Q: The target is a 3-hydroxyacyl-ACP dehydratase from Campylobacterales, possibly just one domain of it.

Its sequence is: MKLLKDLFTLEEKSDYSYVISLANKSHPVFKAHFLGNEILAGFLQIDIVSLLMCHKITLIKKAKFLEVIRPKDVLKFDITSKDNIKYKVIIYKENKKMSEIIYEI

The starting antibody Fv is: VH: EVQLVESGAEVKKPGASVKVSCKASGYDFDSQDIHWVRQAPGQRLEWMGWIFPNIDDTKYSQKFQDRVTITRDTSASTAYMELSSLRSEDTAIYYCARDQRRQSKQKPGRFVTVLDYWGQGTLVTVSS VL: QSALTQPASVSGSPGQSITISCTGTSSAVGGFNSVSWFQQHPGKAPKLMLYDVSSRPSGVSSRFSGSKSGNTASLTISGLQAEDEADYYCSSLLSGGKRVFGGGTKLTVL

Predicted starting complex, target first:
């Protein structure tokens, strides 16, 4: 809860996607990771989705972390669902797929 | 049943501020945006901004961004709109409305948002 | 200036069909935007009649239908009734998360 405070700023919100800007490396989340190689851990990406959607995630069906996400990255979250139960999330940085997550509520 | 109940009518002098409340019930207040929309007598609906209570995120119309502040109290399931430096042109009915996420039929698998429930409106009269 | 243009008024007789147009840009209407329609009777809050161009919320009569062609969305009311006399507004969500309303159309039932 408090760990996610000020971790990101929501830059854009549309019917189809969310764009966020991550905090710089001074944020506690990044200090809790490897010294000199700060990354956004995969479980924190899922936590951000939970905040953006206001979902209680009950099951992670798939989590694929293809590329490293770093402080100050600007990310686009593309979230889809056909049944309001299972959700697919693709995270992009500059149109490059960074992560793919499938979860249920 | 979803309800949005707004605070009572206000009479204000030019230069003052007004704060209108919007108490939500019947759904998870944190999960949906609350929009503020005003309507001056005989005029069109005019969007002012929204708040997403779960993360306290706001967006304002460029016309109002220097004078409007939208806030929330999650423990009270209540959103607030405060408009400062009031002018006679601010005389209007101020509505809150819930923005509900729904599945899109146009784009299967995608979402749309819709202002499905509205408050009863709060008349704010600004007179010298 | 409104990004969505509606006729100022339309009229029809009981039992007829009428159509109210809402014209915008490709970024406001033509680009798969979720166009909504609201009915407003005097002294009342707006009521959602249609969303996502043609989707009807529960409790709204099937006499209300919606369509879109190019940059114009349309609300059609069939079997016009006296209670349909009201103001009608279209609305859309623009990129960047801002919502816009049309200027409104006064429907008169003669």

Where is the site?

A: It spans target strand residues such as L10, K13, T80 and Y87, a helical patch at L51 to M53, and loop residues including D15, C54 and S81 to N84. Binder residues carry HC or LC, for heavy or light chain; unmarked ones are the target's. Numbering is sequential along each chain. Every structure and binding verdict here comes from computation rather than experiment.

Q: LC F32, in CDR-L1, only grazes target Y16. LC F32→L: keep or toss, binding-wise?

A: Either. Predicted binding is about the same, so the starting design stays. The leucine has no lasting contact, while HC K107 gains a salt bridge with D15. The ring seems to contribute little.

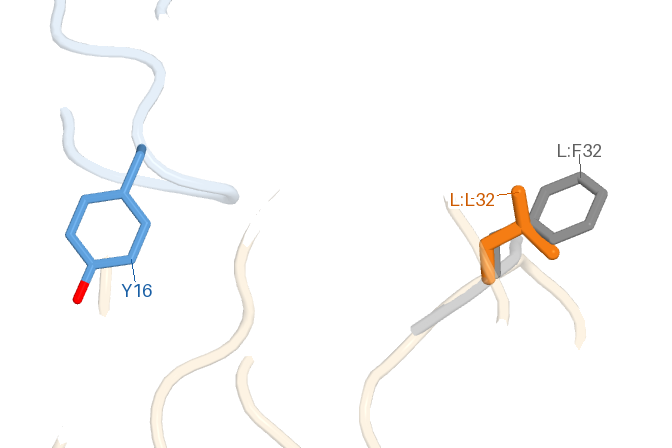
LC F32→L near target Y16, with the old side chain in gray, the new in orange and the target in blue. Only one of the repeated predictions is pictured each time, with dashes for its possible hydrogen bonds; only those that persist from model to model count as bonds in the text.

Q: HC F111, in CDR-H3, rests against T80, S81 and Y87. Hypothetically, would HC F111→Y make binding worse or better?

A: Worse, by prediction. Tyrosine still meets S81 and Y87 and hydrogen-bonds to N84 and Y87, but loses T80. HC K59 also gains a hydrogen bond to the E11 backbone. The new bonds may not repay the cost of taking a hydroxyl out of water.

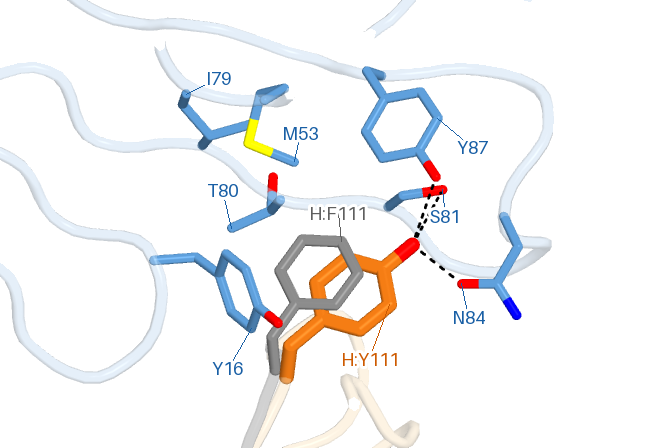
HC F111→Y among target T80, S81, N84 and Y87.

Q: HC G109, in CDR-H3, makes a backbone-to-backbone hydrogen bond with S81. How does HC G109→T rate for binding?

A: Harmful, the predictions say. The bond survives, and threonine adds contact with T80 and K82, so the loop may simply prefer glycine's flexibility to a branched side chain. Consistent with a shift, HC Q103 stops packing against N84.

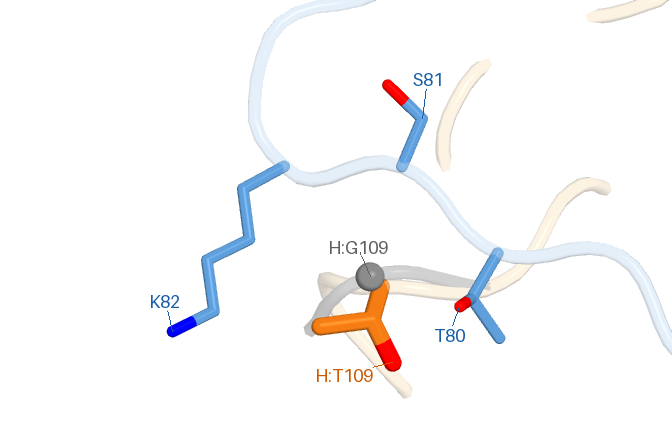
HC G109→T beside target T80, S81 and K82.

Q: HC S31, in CDR-H1, lies against C54. Keep or toss HC S31→G?

A: Either. Modelled binding is essentially unaffected, and the replacement isn't carried forward. Glycine only brushes C54, which suggests that the serine's contact is worth little.

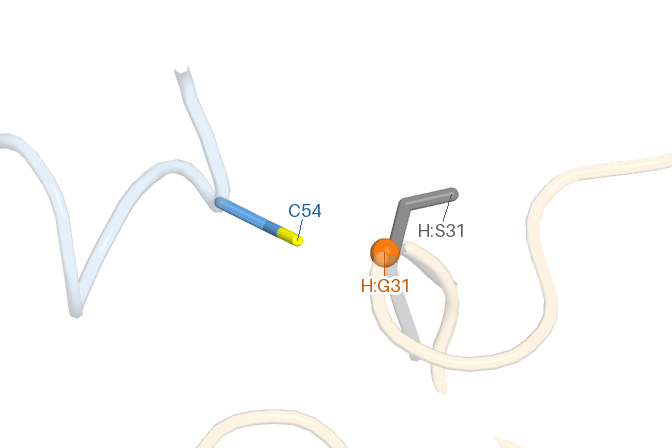
HC S31→G next to target C54.

Q: In CDR-H3, HC F111 meets T80, S81 and Y87, HC V112 skims D15, and the HC T113 backbone hydrogen-bonds to D15. Would a mutant combining HC F111→V, HC V112→S and HC T113→E bind worse or better?

A: Far worse, as computed. It has no reliable placement on the target, so its contacts can't be read. Losing the ring and putting an acid near D15 are both plausible causes, but no single replacement can be blamed.

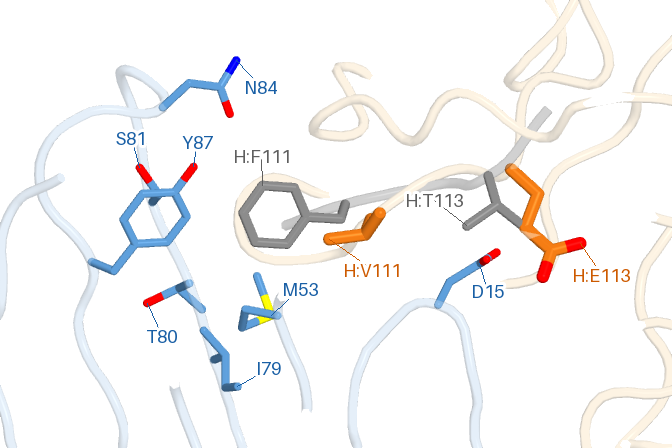
HC F111→V and HC T113→E laid onto the earlier design's pose, near target D15, T80, S81 and Y87.

Q: HC N54, in CDR-H2, hydrogen-bonds to the L51 backbone and touches C54. Rate HC N54→I.

A: Very harmful to predicted binding. Isoleucine touches M1 and L51, but its side chain cannot hydrogen-bond. HC W50 also loses K13, and HC F111 trades S81 for M53, so the asparagine may help position the wider interface.

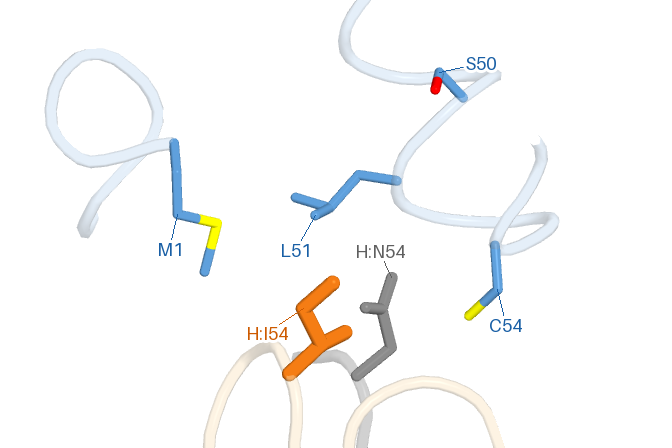
HC N54→I with target M1, S50, L51 and C54.

Q: Lysine could also stand in for that asparagine beside L51 and C54. HC N54→K: keep or toss?

A: Toss; binding is expected to worsen. Lysine touches both residues but lacks the hydrogen bond. Extra packing of HC D33 on K13, HC W50 on L10 and HC F52 on C54 doesn't compensate. Both mutants at this position lose the backbone bond, making it the likely common cause.

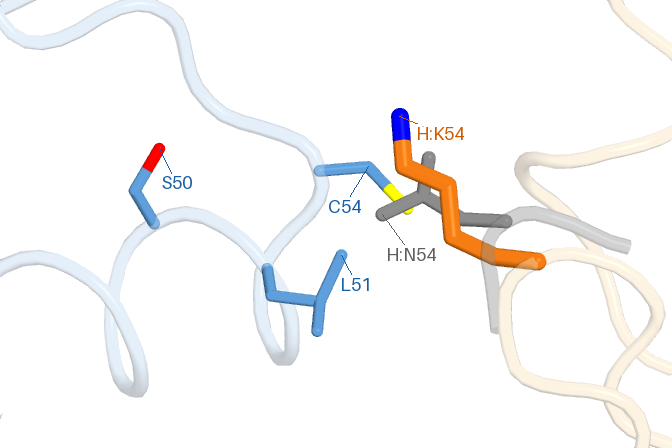
HC N54→K with target S50, L51 and C54.

Q: Back at HC F111, against T80, S81 and Y87, would HC F111→M make binding worse or better?

A: Worse, in the predictions. Methionine reaches Y16, I79, S81 and Y87 but, like tyrosine, gives up T80. This patch seems to prefer a rigid, wholly nonpolar ring to either a flexible chain or a ring with a polar tip.

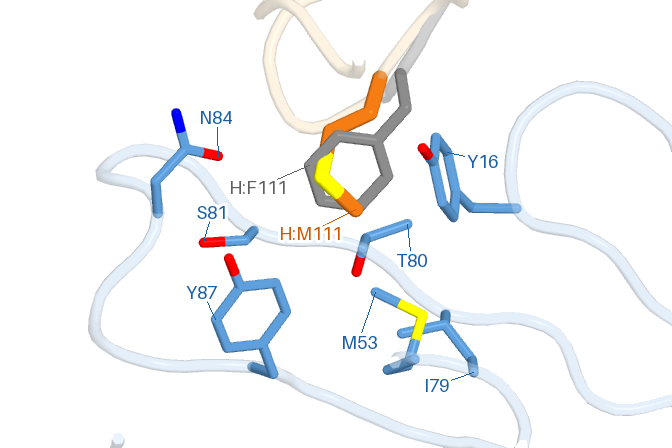
HC F111→M among target Y16, I79, T80, S81 and Y87.

Q: HC S31 touches C54, and HC D57, in CDR-H2, touches L10. HC R101, in CDR-H3, hydrogen-bonds to Y18 and leans on M53. Rate HC S31→E, HC D57→E and HC R101→Y together.

A: Very harmful to computed binding. No trustworthy bound arrangement emerges, so contacts offer no explanation. The mutant is more negatively charged and lacks the arginine's flexible reach, but the effects can't be separated here.

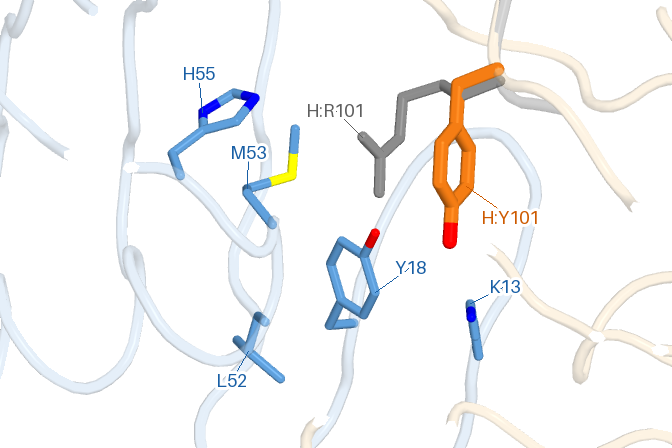
HC R101→Y laid onto the earlier design's pose, near target Y18, L52 and M53.

Q: LC F32 has only that faint contact with Y16. Keep or toss LC F32→I?

A: Either. Expected binding hardly moves, so phenylalanine stays. Isoleucine finds no stable contact, though HC I55 picks up L10. As with leucine, the position looks peripheral.

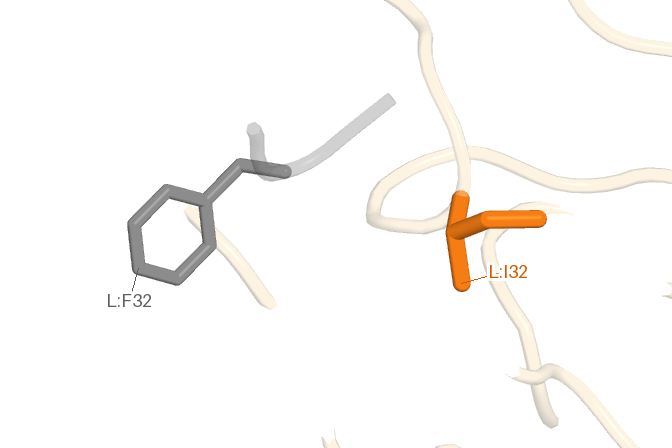
LC F32→I, with the old binder laid onto the new pose and no target residue close enough to draw.

Q: Suppose only HC R101 changes, where it meets Y18 and M53. Would HC R101→F make binding worse or better?

A: Far worse, by prediction, with no dependable fit to the target. A rigid nonpolar ring probably cannot replace arginine's long chain and charged tip. The tyrosine in the earlier triple mutant may have a similar problem.

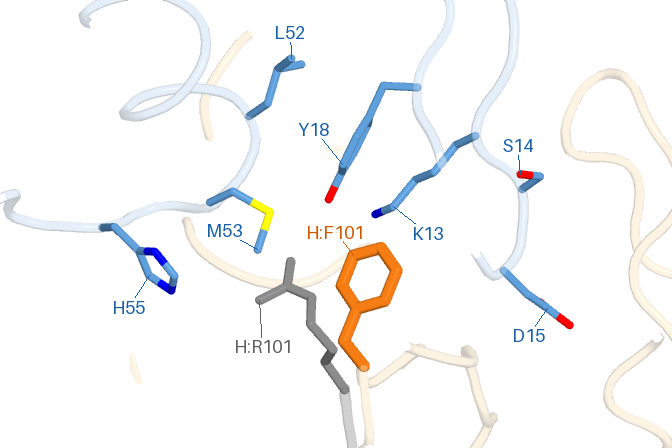
HC R101→F with target D15, Y18, M53 and H55.

Q: HC D57 sits against L10. Rate HC D57→T as a modification to binding.

A: Beneficial, as modelled, and this becomes the best design so far. Threonine keeps the L10 contact, and HC I55 now joins it there. An uncharged side chain with a methyl group probably suits leucine better than a carboxylate does. The HC I55 contact alone is a weak explanation, since it also appears with LC F32→I.

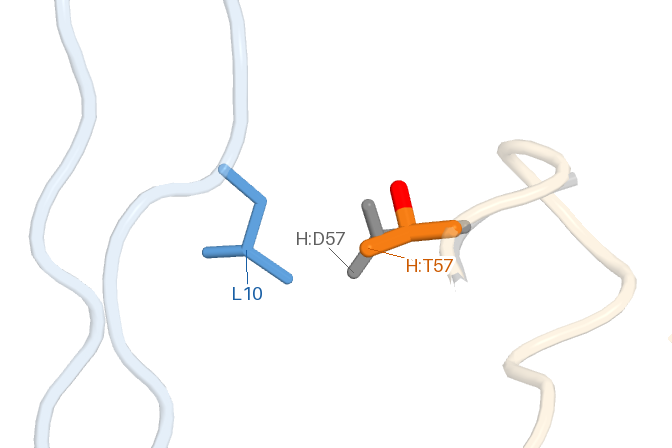
HC D57→T against target L10.

Q: With HC T57 in place, HC W50 in CDR-H2 lies against K13. HC W50→L: keep or toss?

A: Toss; predicted binding falls below the best design so far. Leucine makes no sustained contact with the target. Tryptophan's broad ring probably gives the lysine a surface that a smaller side chain cannot.

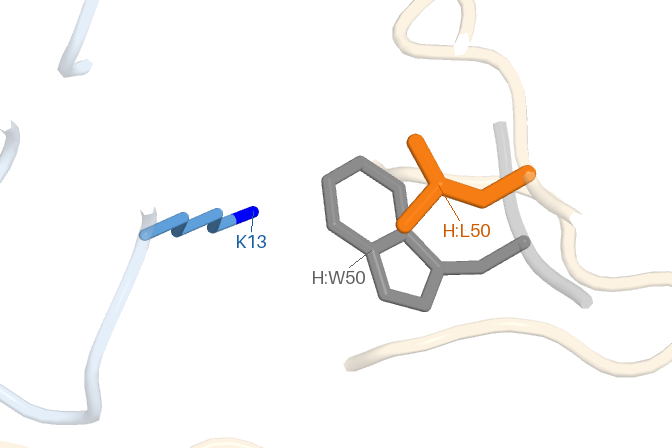
HC W50→L beside target K13.

Q: HC F52, also in CDR-H2, presses against L52. Hypothetically, would HC F52→H make binding worse or better?

A: Worse, as computed. Histidine still touches L52 and adds a hydrogen bond to its backbone. HC P53 gains contact with C54 and HC F111 with I79, but HC S31 and HC N54 both lose C54. A smaller, more polar ring may sit less well on this hydrophobic patch and disturb its neighbours.

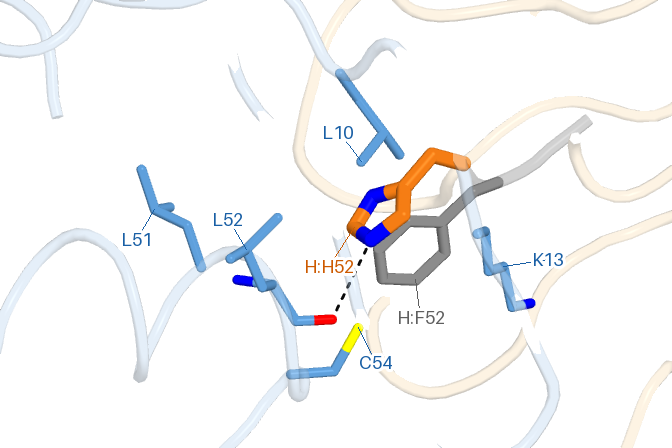
HC F52→H with target L51, L52 and C54.

Q: HC D30, in CDR-H1, grazes C54, and LC L93, in CDR-L3, grazes D15. HC Q103, in CDR-H3, touches N84 and hydrogen-bonds to it and to the S81 backbone. Rate HC D30→L, HC Q103→L and LC L93→R together.

A: Beneficial for predicted binding, so all three join the best design so far. HC L30 still only skims C54. HC L103 gives up the hydrogen bonds and lies along K82, D83 and N84, while LC R93 forms a salt bridge with D15. HC F111 also gains packing with I79, and HC T113 with D15. Charge pairing and closer packing are plausible reasons, but no mutant isolates any of the three.

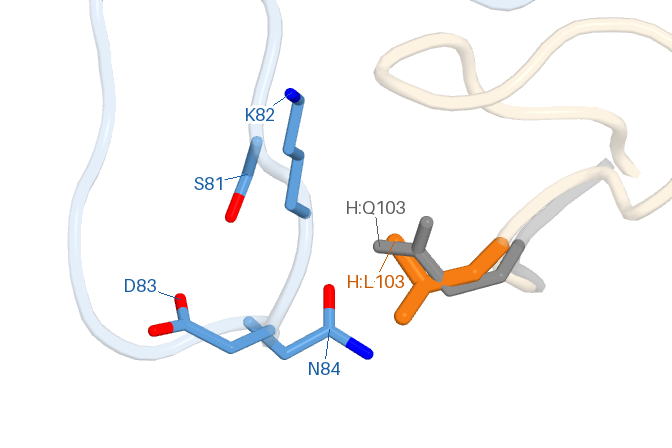
HC Q103→L along target S81, K82, D83 and N84.

Q: Which design is best overall?

A: The one carrying HC D30→L, HC D57→T, HC Q103→L and LC L93→R. It is predicted to bind far better than the start, with a confidently modelled interface.

Its sequence is: VH: EVQLVESGAEVKKPGASVKVSCKASGYDFLSQDIHWVRQAPGQRLEWMGWIFPNIDTTKYSQKFQDRVTITRDTSASTAYMELSSLRSEDTAIYYCARDQRRLSKQKPGRFVTVLDYWGQGTLVTVSS VL: QSALTQPASVSGSPGQSITISCTGTSSAVGGFNSVSWFQQHPGKAPKLMLYDVSSRPSGVSSRFSGSKSGNTASLTISGLQAEDEADYYCSSRLSGGKRVFGGGTKLTVL

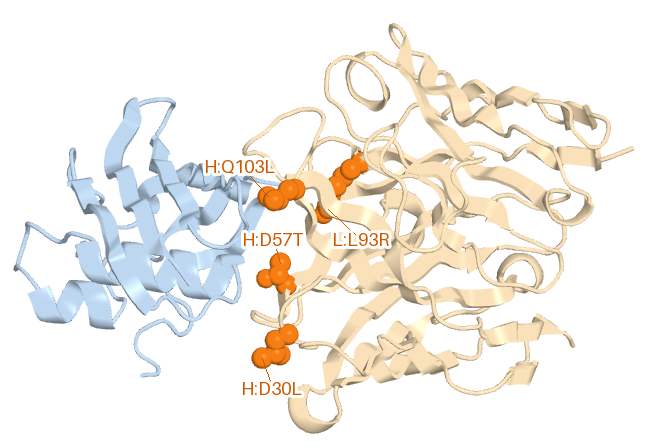
The whole final complex, with the target pale blue, the binder pale orange and side chains that differ from the start as orange spheres.

Q: What does this target want from a binder?

A: The predictions favor an interface carried by CDR-H2 and CDR-H3. That means aromatic rings at HC W50 for K13, HC F52 for L52, and HC F111 for the patch around T80 and Y87. It also means an amide at HC N54 for the L51 backbone, a flexible HC G109 beside S81, and arginine at HC R101 against M53, although its Y18 hydrogen bond is absent from the final design. Salt bridges from HC D33 to K13 and HC R110 to D78 persist but are untested.

They also favor uncharged HC T57 beside L10 and, as a set, HC L30, HC L103 and a positive LC R93 facing D15. HC S31 and LC F32 tolerate the single replacements tried. The predictions argue against an aromatic in place of HC R101, against losing the HC N54 hydrogen bond, and against making the key rings smaller or more polar, even when that adds hydrogen bonds.